# Swapping residues in a minibinder against a DUF4440 protein

Target, a DUF4440 domain-containing protein from the Bacillus cereus group: MNQLYKSNNMQIILKIYDGLSSSNMNPLLKNLDDNIQWIETTGFPYGGNYNGIESVKLIFSRLESEWDNYKSTAQNYYETTDEQIIIVEGFYSGVYKKTKNPFQANFVHIWKFEDRKIIEFKQCVDSYLVRKVMNP

Starting binder, 68 residues: SPEDLSPEERENREAMIKLMIKLVEKKAKNGSPEEKKKAKEALAELKEALKNLDTEAAFDTFLEFLAQ

Backbone model:
């Protein structure tokens, strides 16, 4: 637990990534606003704007069904001076089931908070790298 | 390679690098003189990566900047 000198929002984010690394979505789901705007980058196979917690669950269900060992590994965290936005840099890894191709690509995640709840998430990844592993 | 990119993939790379530029600018806005100096250096590299749609170079620069 990385508690020293951490804002409440940063502590939430750290627990989210700790949970995701062990296939536990509970820290994520309990901290989402009911009307969360979940934005997956243009060109990503799951790209789009998704509203609400159930839509987020569907995204993760699709990842589980199509990829083996899909992981988000956080490397660096940055909180803005107003503590409302947290930026996480890291990388995805996994194996696309249909092609057996291994995947690794850097991401940027942008988490926006209001009243200690996540109201917006944006994911950026190089969609070319994702598409390459999905092609035979 | 840029010649293998679809129009959508090119737009994606452009948007990603532009977002990194904005995030570096945001982090530096009220930063220390050292943070502002590092941001200026990172921005120059990110702008060059943008011209080339070089997301690998952009991510390397961005990762280095955030690790400070």
């Amino acid at each position: 637990m990385n508690q020293l000198y951490k804002s409440n929002n940063m502590q939430i984010i750290l627990k989210i990534y700790d949970g995701l690394s062990s296939s536990n979505m509970n820290p994520l789901l309990k901290n989402l606003d009911d009307n969360i705007q979940w934005i997956e980058t243009t060109g990503f196979p799951y790209g789009g704007n998704y509203n609400g917690i159930e839509s987020v669950k569907l995204i993760f269900s699709r990842l589980e069904s199509e990829w083996d060992n899909y992981k988000s590994t956080a490397q660096n965290y940055y909180e803005t001076t107003d503590e409302q936005i947290i930026i996480v840099e890291g990388f995805y890894s996994g194996v696309y089931k249909k092609t057996k191709n291994p995947f690794q690509a850097n991401f940027v995640h942008i988490w926006k908070f209001e009243d200690r709840k996540i109201i917006e998430f944006k994911q950026c990844v190089d969609s070319y790298l994702v598409r390459k592993v999905m092609n035979p | 390679s840029p010649e293998d990119l679809s129009p959508e993939e090119r737009e994606n790379r452009e948007a990603m690098i532009k977002l990194m530029i904005k995030l570096v600018e945001k982090k530096a806005k009220n930063g220390s003189p050292e943070e502002k100096k590092k941001a200026k250096e990172a921005l120059a590299e990110l702008k060059e990566a943008l011209k080339n749609l070089d997301t690998e170079a952009a991510f390397d620069t961005f990762l280095e900047f955030l690790a400070q």

The binder sets helices 1 and 3 against target strands bearing Y78, I87, V108, I110 and C124. Around these lie target loops carrying T41–G43, T80–D82 and D126, and a helix carrying S127, Y128 and R131.

All structures here are computed, so every binding outcome is a prediction. Each variant is made from, and compared with, the current lead, the best design so far. Swaps always refer to binder residues.

## S1T and K27Q

Problem: Describe the predicted binding consequence of S1T with K27Q.

Solution: Improvement. In helix 1, K27 rests on target Y78, whereas Q27 lies against target T80 and T81 and hydrogen-bonds to T81. A neutral amide plausibly suits this polar loop, and binder K26 also gains a salt bridge to target D82. T1 makes no lasting contact, though neither swap is tested alone. This variant becomes the current lead.

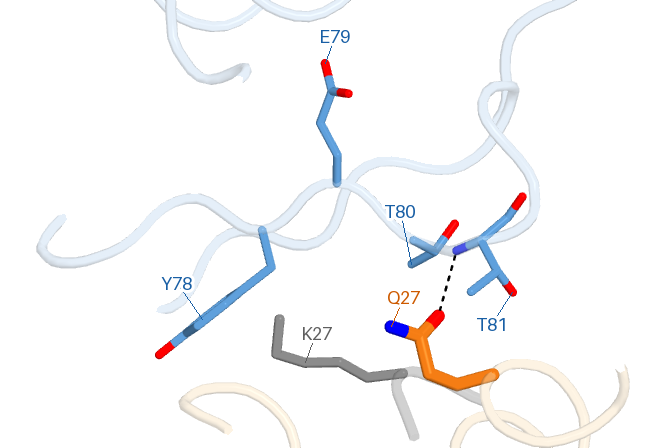
K27Q beside target Y78, T80 and T81, with the old side chain gray, the new one orange and target residues blue. Each close-up shows one of several predicted models, with close polar atoms joined by dashes; the discussion ignores those that don't recur across predictions.

## E8Q, N12Q and L23K

Problem: Is predicted binding gained or reduced with E8Q, N12Q and L23K?

Solution: Greatly reduced, and no reliable complex emerges. In helix 1, N12 hydrogen-bonds to target T41 and S127 and the nearby backbone, a network that longer glutamine may overshoot. L23K puts charge where leucine meets greasy target I110, and E8Q neutralizes a residue beside target G43. Any of these could contribute.

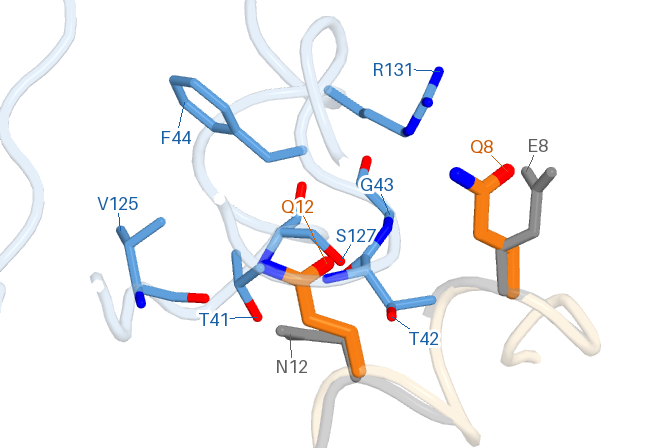
N12Q and E8Q overlaid on the earlier pose, near target T41, G43 and S127.

## E9W

Problem: Is E9W expected to make this a weaker binder?

Solution: Yes, much weaker. E9 in helix 1 lies against target Y128, but with tryptophan the binder has no dependable placement. The large, rigid ring may not fit there.

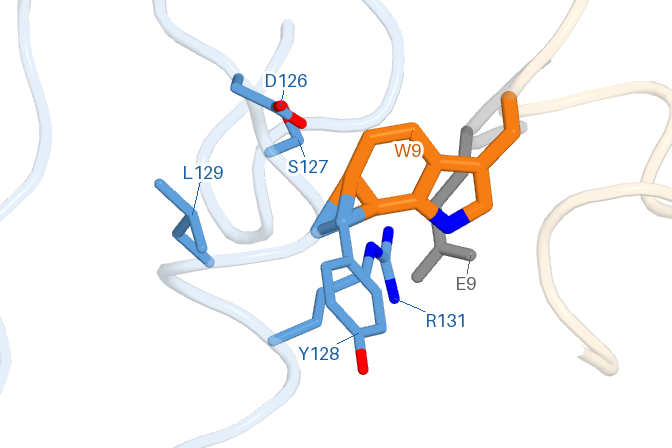
E9W near target S127, Y128 and R131.

## L23W, Q27H and L66D

Problem: Statement: L23W, Q27H and L66D would impair predicted recognition of the target. True?

Solution: True, severely, and the binding position becomes uncertain. L66 in helix 3 covers target Y78 and I87, a nonpolar patch that probably suits aspartate poorly. W23 adds bulk near target I110, and H27 replaces the amide beside target T81. Their effects cannot be separated.

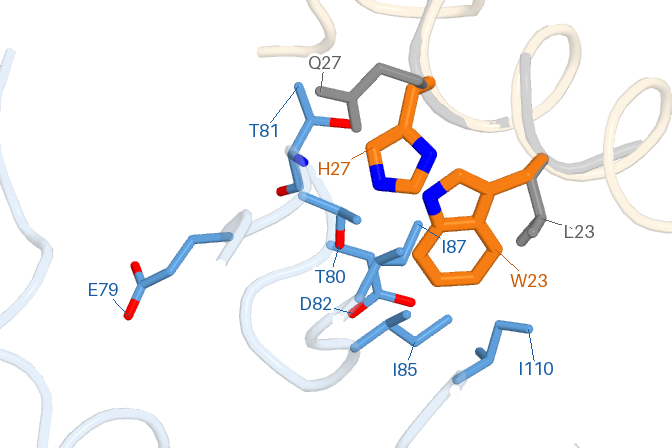
L23W and Q27H overlaid on the earlier pose, near target T81, I87 and I110.

## T55H and A67V

Problem: Would T55H with A67V be a step backward in predicted binding?

Solution: Yes, a large one, with no convincing complex. In helix 3, T55 hydrogen-bonds to target D126 and A67 grazes target Y78. Both replacements are bulkier, so crowding at either end of the helix is possible.

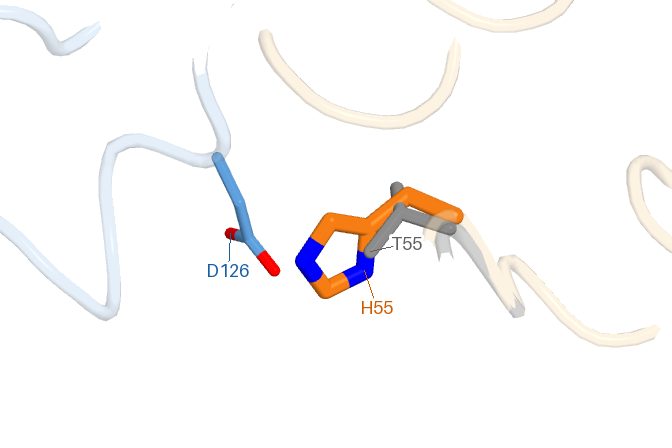
T55H overlaid on the earlier pose, beside target D126.

## L19F, F62Q and L63Y

Problem: What is the predicted binding consequence of L19F, F62Q and L63Y?

Solution: Decline. The binder also settles in a different orientation. Position 19 moves from target K122 to I87, V108 and I110. In helix 3, position 62 leaves target V108 and only skims its new neighbours, while position 63 trades target E89 for Q104. Moving an aromatic ring between helices may favor this poorer arrangement.

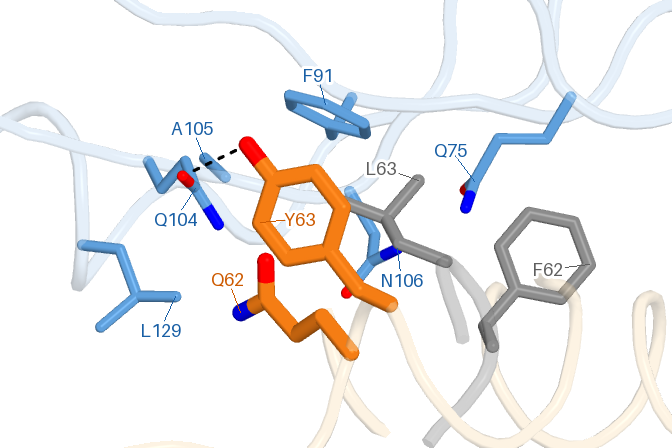
F62Q and L63Y near target F91, Q104 and N106, with the old binder overlaid on the new pose.

## R13L

Problem: Does the model gain or lose binding with R13L?

Solution: It loses a great deal, and the binder cannot be placed reliably. R13 in helix 1 forms a salt bridge with target D126. Leucine offers that carboxylate neither charge nor hydrogen bonds, which likely explains the loss.

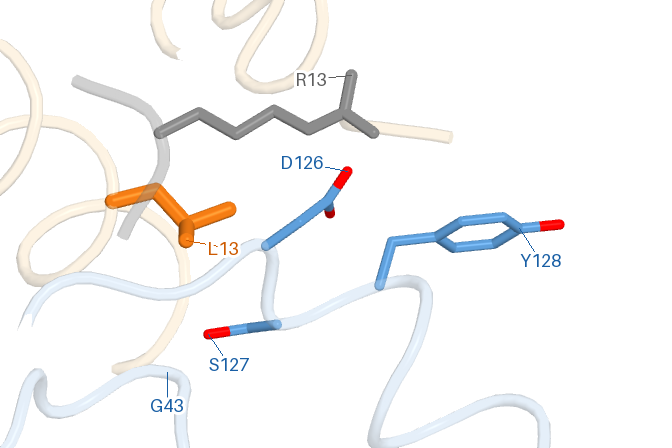
R13L near target D126 and S127.

## E11V and L23V

Problem: Do E11V and L23V make this a weaker binder in the model?

Solution: No, binding is about unchanged. V11 only brushes target T42, and V23 target I87 and I110, looser contacts than before. Binder L19 now reaches target I110 and binder E9 pairs with target R131, perhaps compensating. The current lead stays.

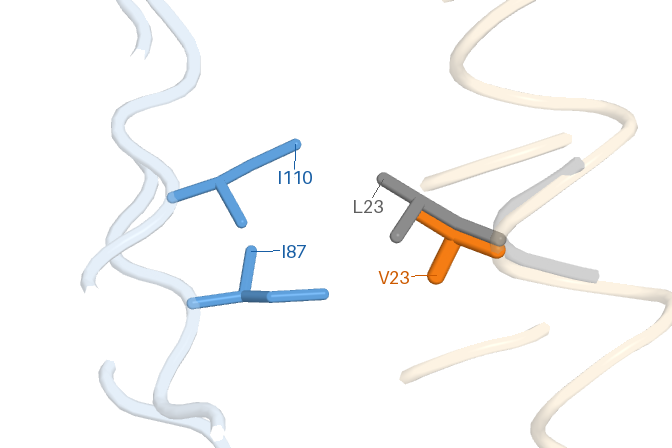
L23V beside target I87 and I110.

## T1S, M16V and E25K

Problem: Statement: T1S, M16V and E25K are predicted to impair recognition. True?

Solution: Not true; recognition would improve greatly. In helix 1, M16 spans target C124 and V125, while V16 touches only C124. Binder L19 and F59 now reach that cysteine too, suggesting that the smaller side chain lets its neighbours close in. Positions 1 and 25 have no stable contact before or after, but could still contribute. All three swaps enter the current lead.

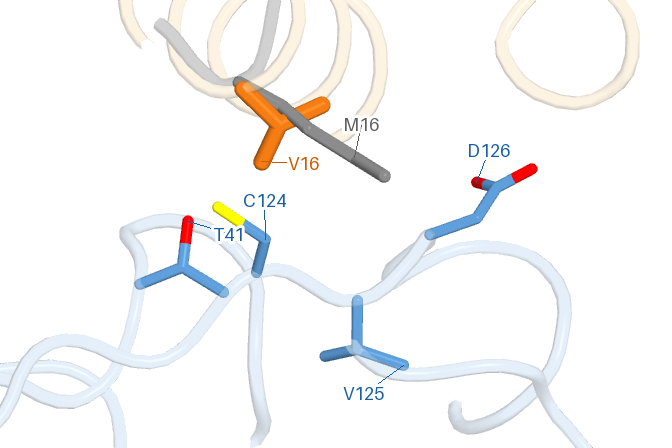
M16V beside target C124 and V125.

## N12M and Q27Y

Problem: Would N12M with Q27Y set predicted binding back?

Solution: Yes, badly, leaving no trustworthy complex. Methionine cannot reproduce N12's hydrogen bonds around target T41 and S127, and tyrosine replaces the amide bonded to target T81. Either polar anchor could account for the loss.

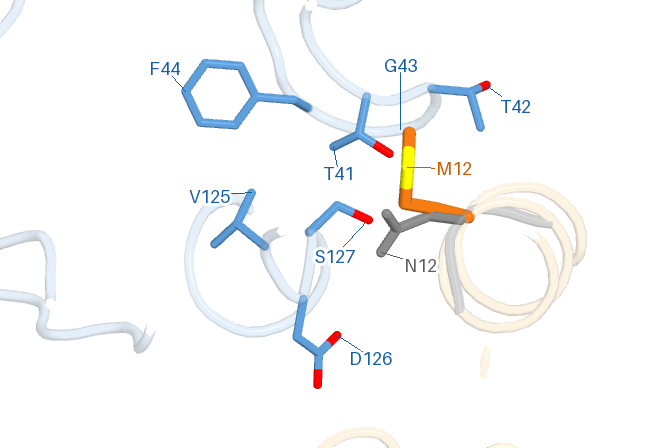
N12M overlaid on the earlier pose, among target T41, T42 and S127.

## F59W

Problem: Sum up the predicted binding consequence of F59W.

Solution: Decline, and a steep one. In helix 3, W59 touches target N106, F107, V108 and C124, just as phenylalanine does. Elsewhere, binder F62 loses target I87 and binder Q27 fits less snugly against target T81. The larger ring may nudge the binder out of position.

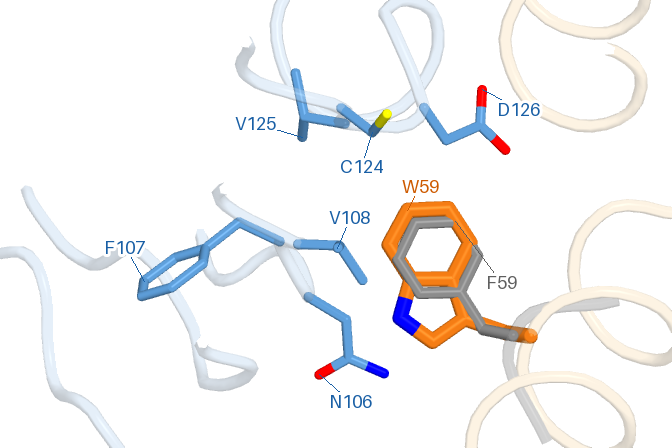
F59W against target N106, F107, V108 and C124.

## L19I

Problem: Is computed binding gained or reduced with L19I?

Solution: Sharply reduced, with no reliable placement. L19 in helix 1 rests on target C124. Isoleucine is just as large and greasy but branches nearer the backbone, so shape probably matters here.

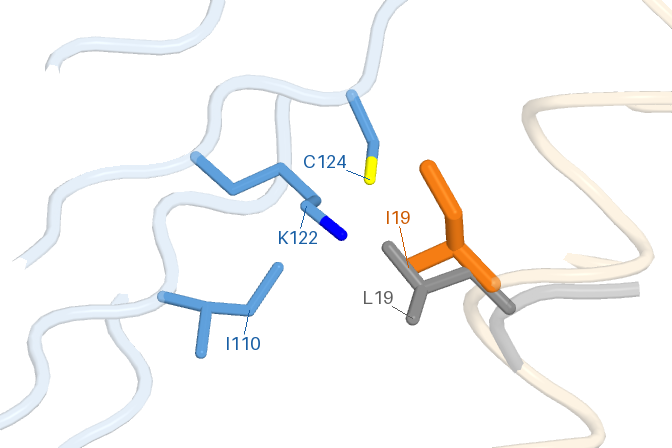
L19I near target I110, K122 and C124.

## E8G

Problem: Is the E8G variant predicted to be a weaker binder?

Solution: Yes, far weaker. In the current lead, E8 forms a salt bridge with target R131, whereas G8 merely grazes target G43. Besides removing the charge, glycine may loosen the start of helix 1.

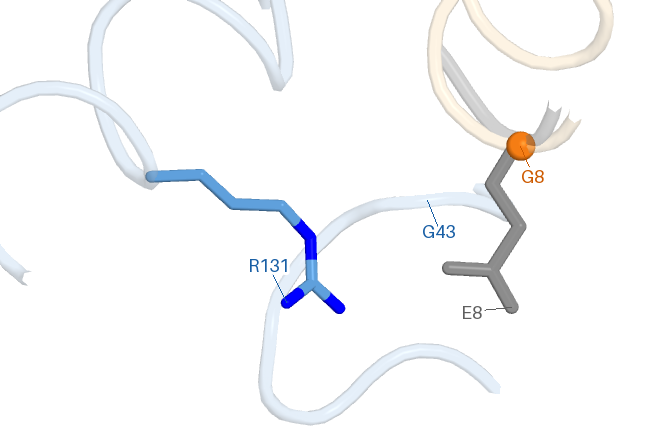
E8G near target G43 and R131.

## N12Q, R13L and Q27V

Problem: Statement: N12Q, R13L and Q27V would harm recognition in the model. True?

Solution: True, heavily, and no credible complex remains. The swaps alter the binder's polar partners for target S127, D126 and T81, respectively. R13L alone is already damaging in an earlier lead, so this says little about the other two.

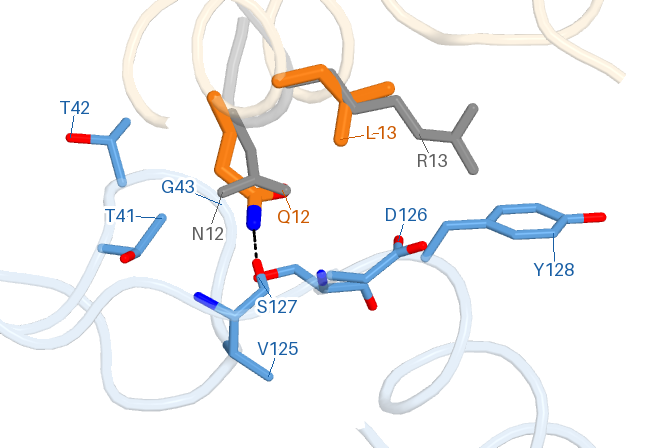
N12Q and R13L near target T41, D126 and S127.

## V16M, L19A and F59P

Problem: Would V16M, L19A and F59P be a predicted step backward?

Solution: Yes, a long one, and the binder's position is unresolved. All three original residues meet target C124. Methionine restores bulk, alanine shortens the reach, and proline may distort helix 3, so the cluster could suffer in several ways.

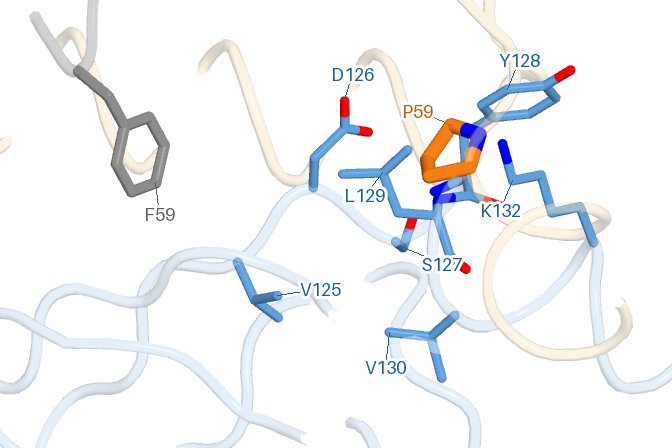
F59P overlaid on the earlier pose, with target V125, D126 and Y128.

## T55M and F59T

Problem: Give a verdict on the predicted binding consequence of T55M with F59T.

Solution: None, or nearly so. M55 still touches target D126 but loses the hydrogen bond, and T59 gives up phenylalanine's contacts on the target strands. Binder N12 also sheds some backbone bonds. Binder E8 and L19 pick up target T42 and I110, but the contacts do not fully explain this tolerance. The current lead stays.

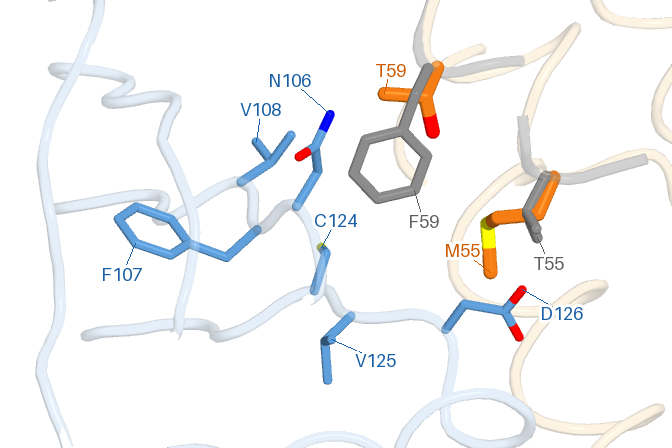
F59T and T55M near target V108, C124 and D126.

## L5Q, N12R and F62L

Problem: Is modelled binding gained or reduced with L5Q, N12R and F62L?

Solution: Much reduced, without a dependable complex. Arginine may be too long for N12's niche between target T41 and S127. Q5 puts a polar group in the loop touching target Y128, and L62 removes a ring from target I87 and V108. No single cause is isolated.

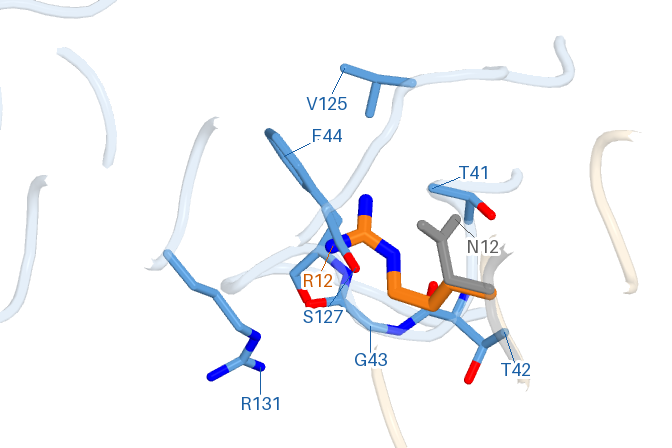
N12R overlaid on the earlier pose, near target T41, T42 and S127.

## E9L

Problem: Does E9L weaken the binder's predicted hold on the target?

Solution: No, it strengthens it. E9 lies against target Y128 and R131, while L9 lies against S127 and Y128. Leucine plausibly gives the tyrosine ring a nonpolar partner without tryptophan's bulk. This variant becomes the current lead.

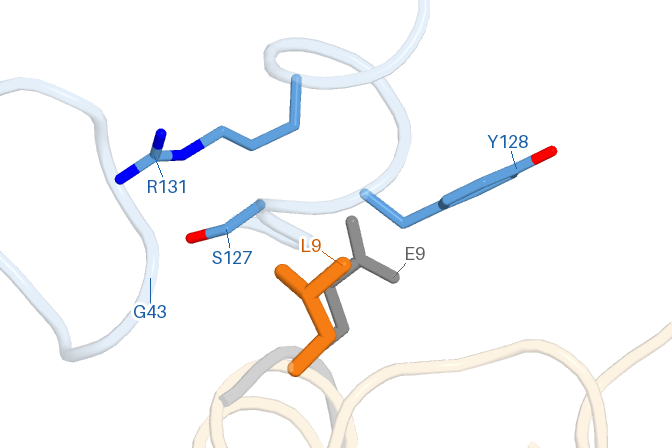
E9L near target S127, Y128 and R131.

## The resulting design

The best design overall carries E9L, M16V, E25K and K27Q, with position 1 back to serine. It is predicted to bind far better than the start, through a confidently modelled interface.

Final binder: SPEDLSPELRENREAVIKLMIKLVKKQAKNGSPEEKKKAKEALAELKEALKNLDTEAAFDTFLEFLAQ

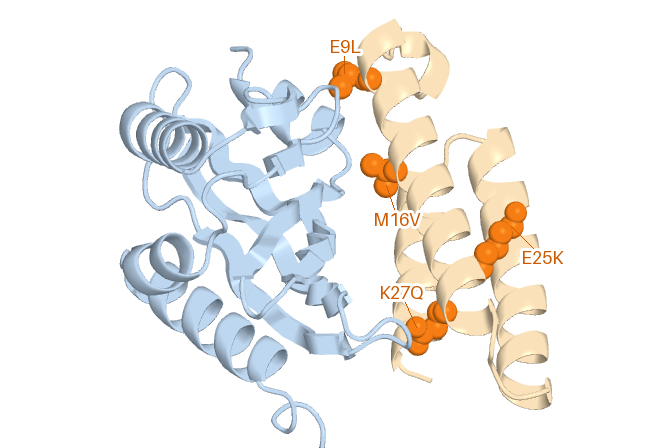
The whole final complex, with the target pale blue, the binder pale orange and side chains that differ from the start as orange spheres.

## What this target wants

The predictions favor polar anchors along binder helix 1: arginine at 13 for target D126, asparagine at 12 for target T41 and S127, and glutamine at 27 for target T81, with K26 pairing with target D82. Of these, only R13 is tested alone.

They also favor modestly sized nonpolar side chains: leucine at binder positions 5 and 9 against target Y128, and valine at 16 with leucine at 19 against target C124. Binder L23, F62 and L66 cover target I110, V108, I87 and Y78. Binder F59 fits the strands well, though threonine is tolerated alongside T55M, as are valines at 11 and 23 together.

The swaps most clearly disfavored are tryptophan at 9 or 59, isoleucine at 19, glycine at 8 and leucine at 13. Every variant replacing N12 or Q27, or adding charge at 23 or 66, also fares poorly, though always with other swaps present.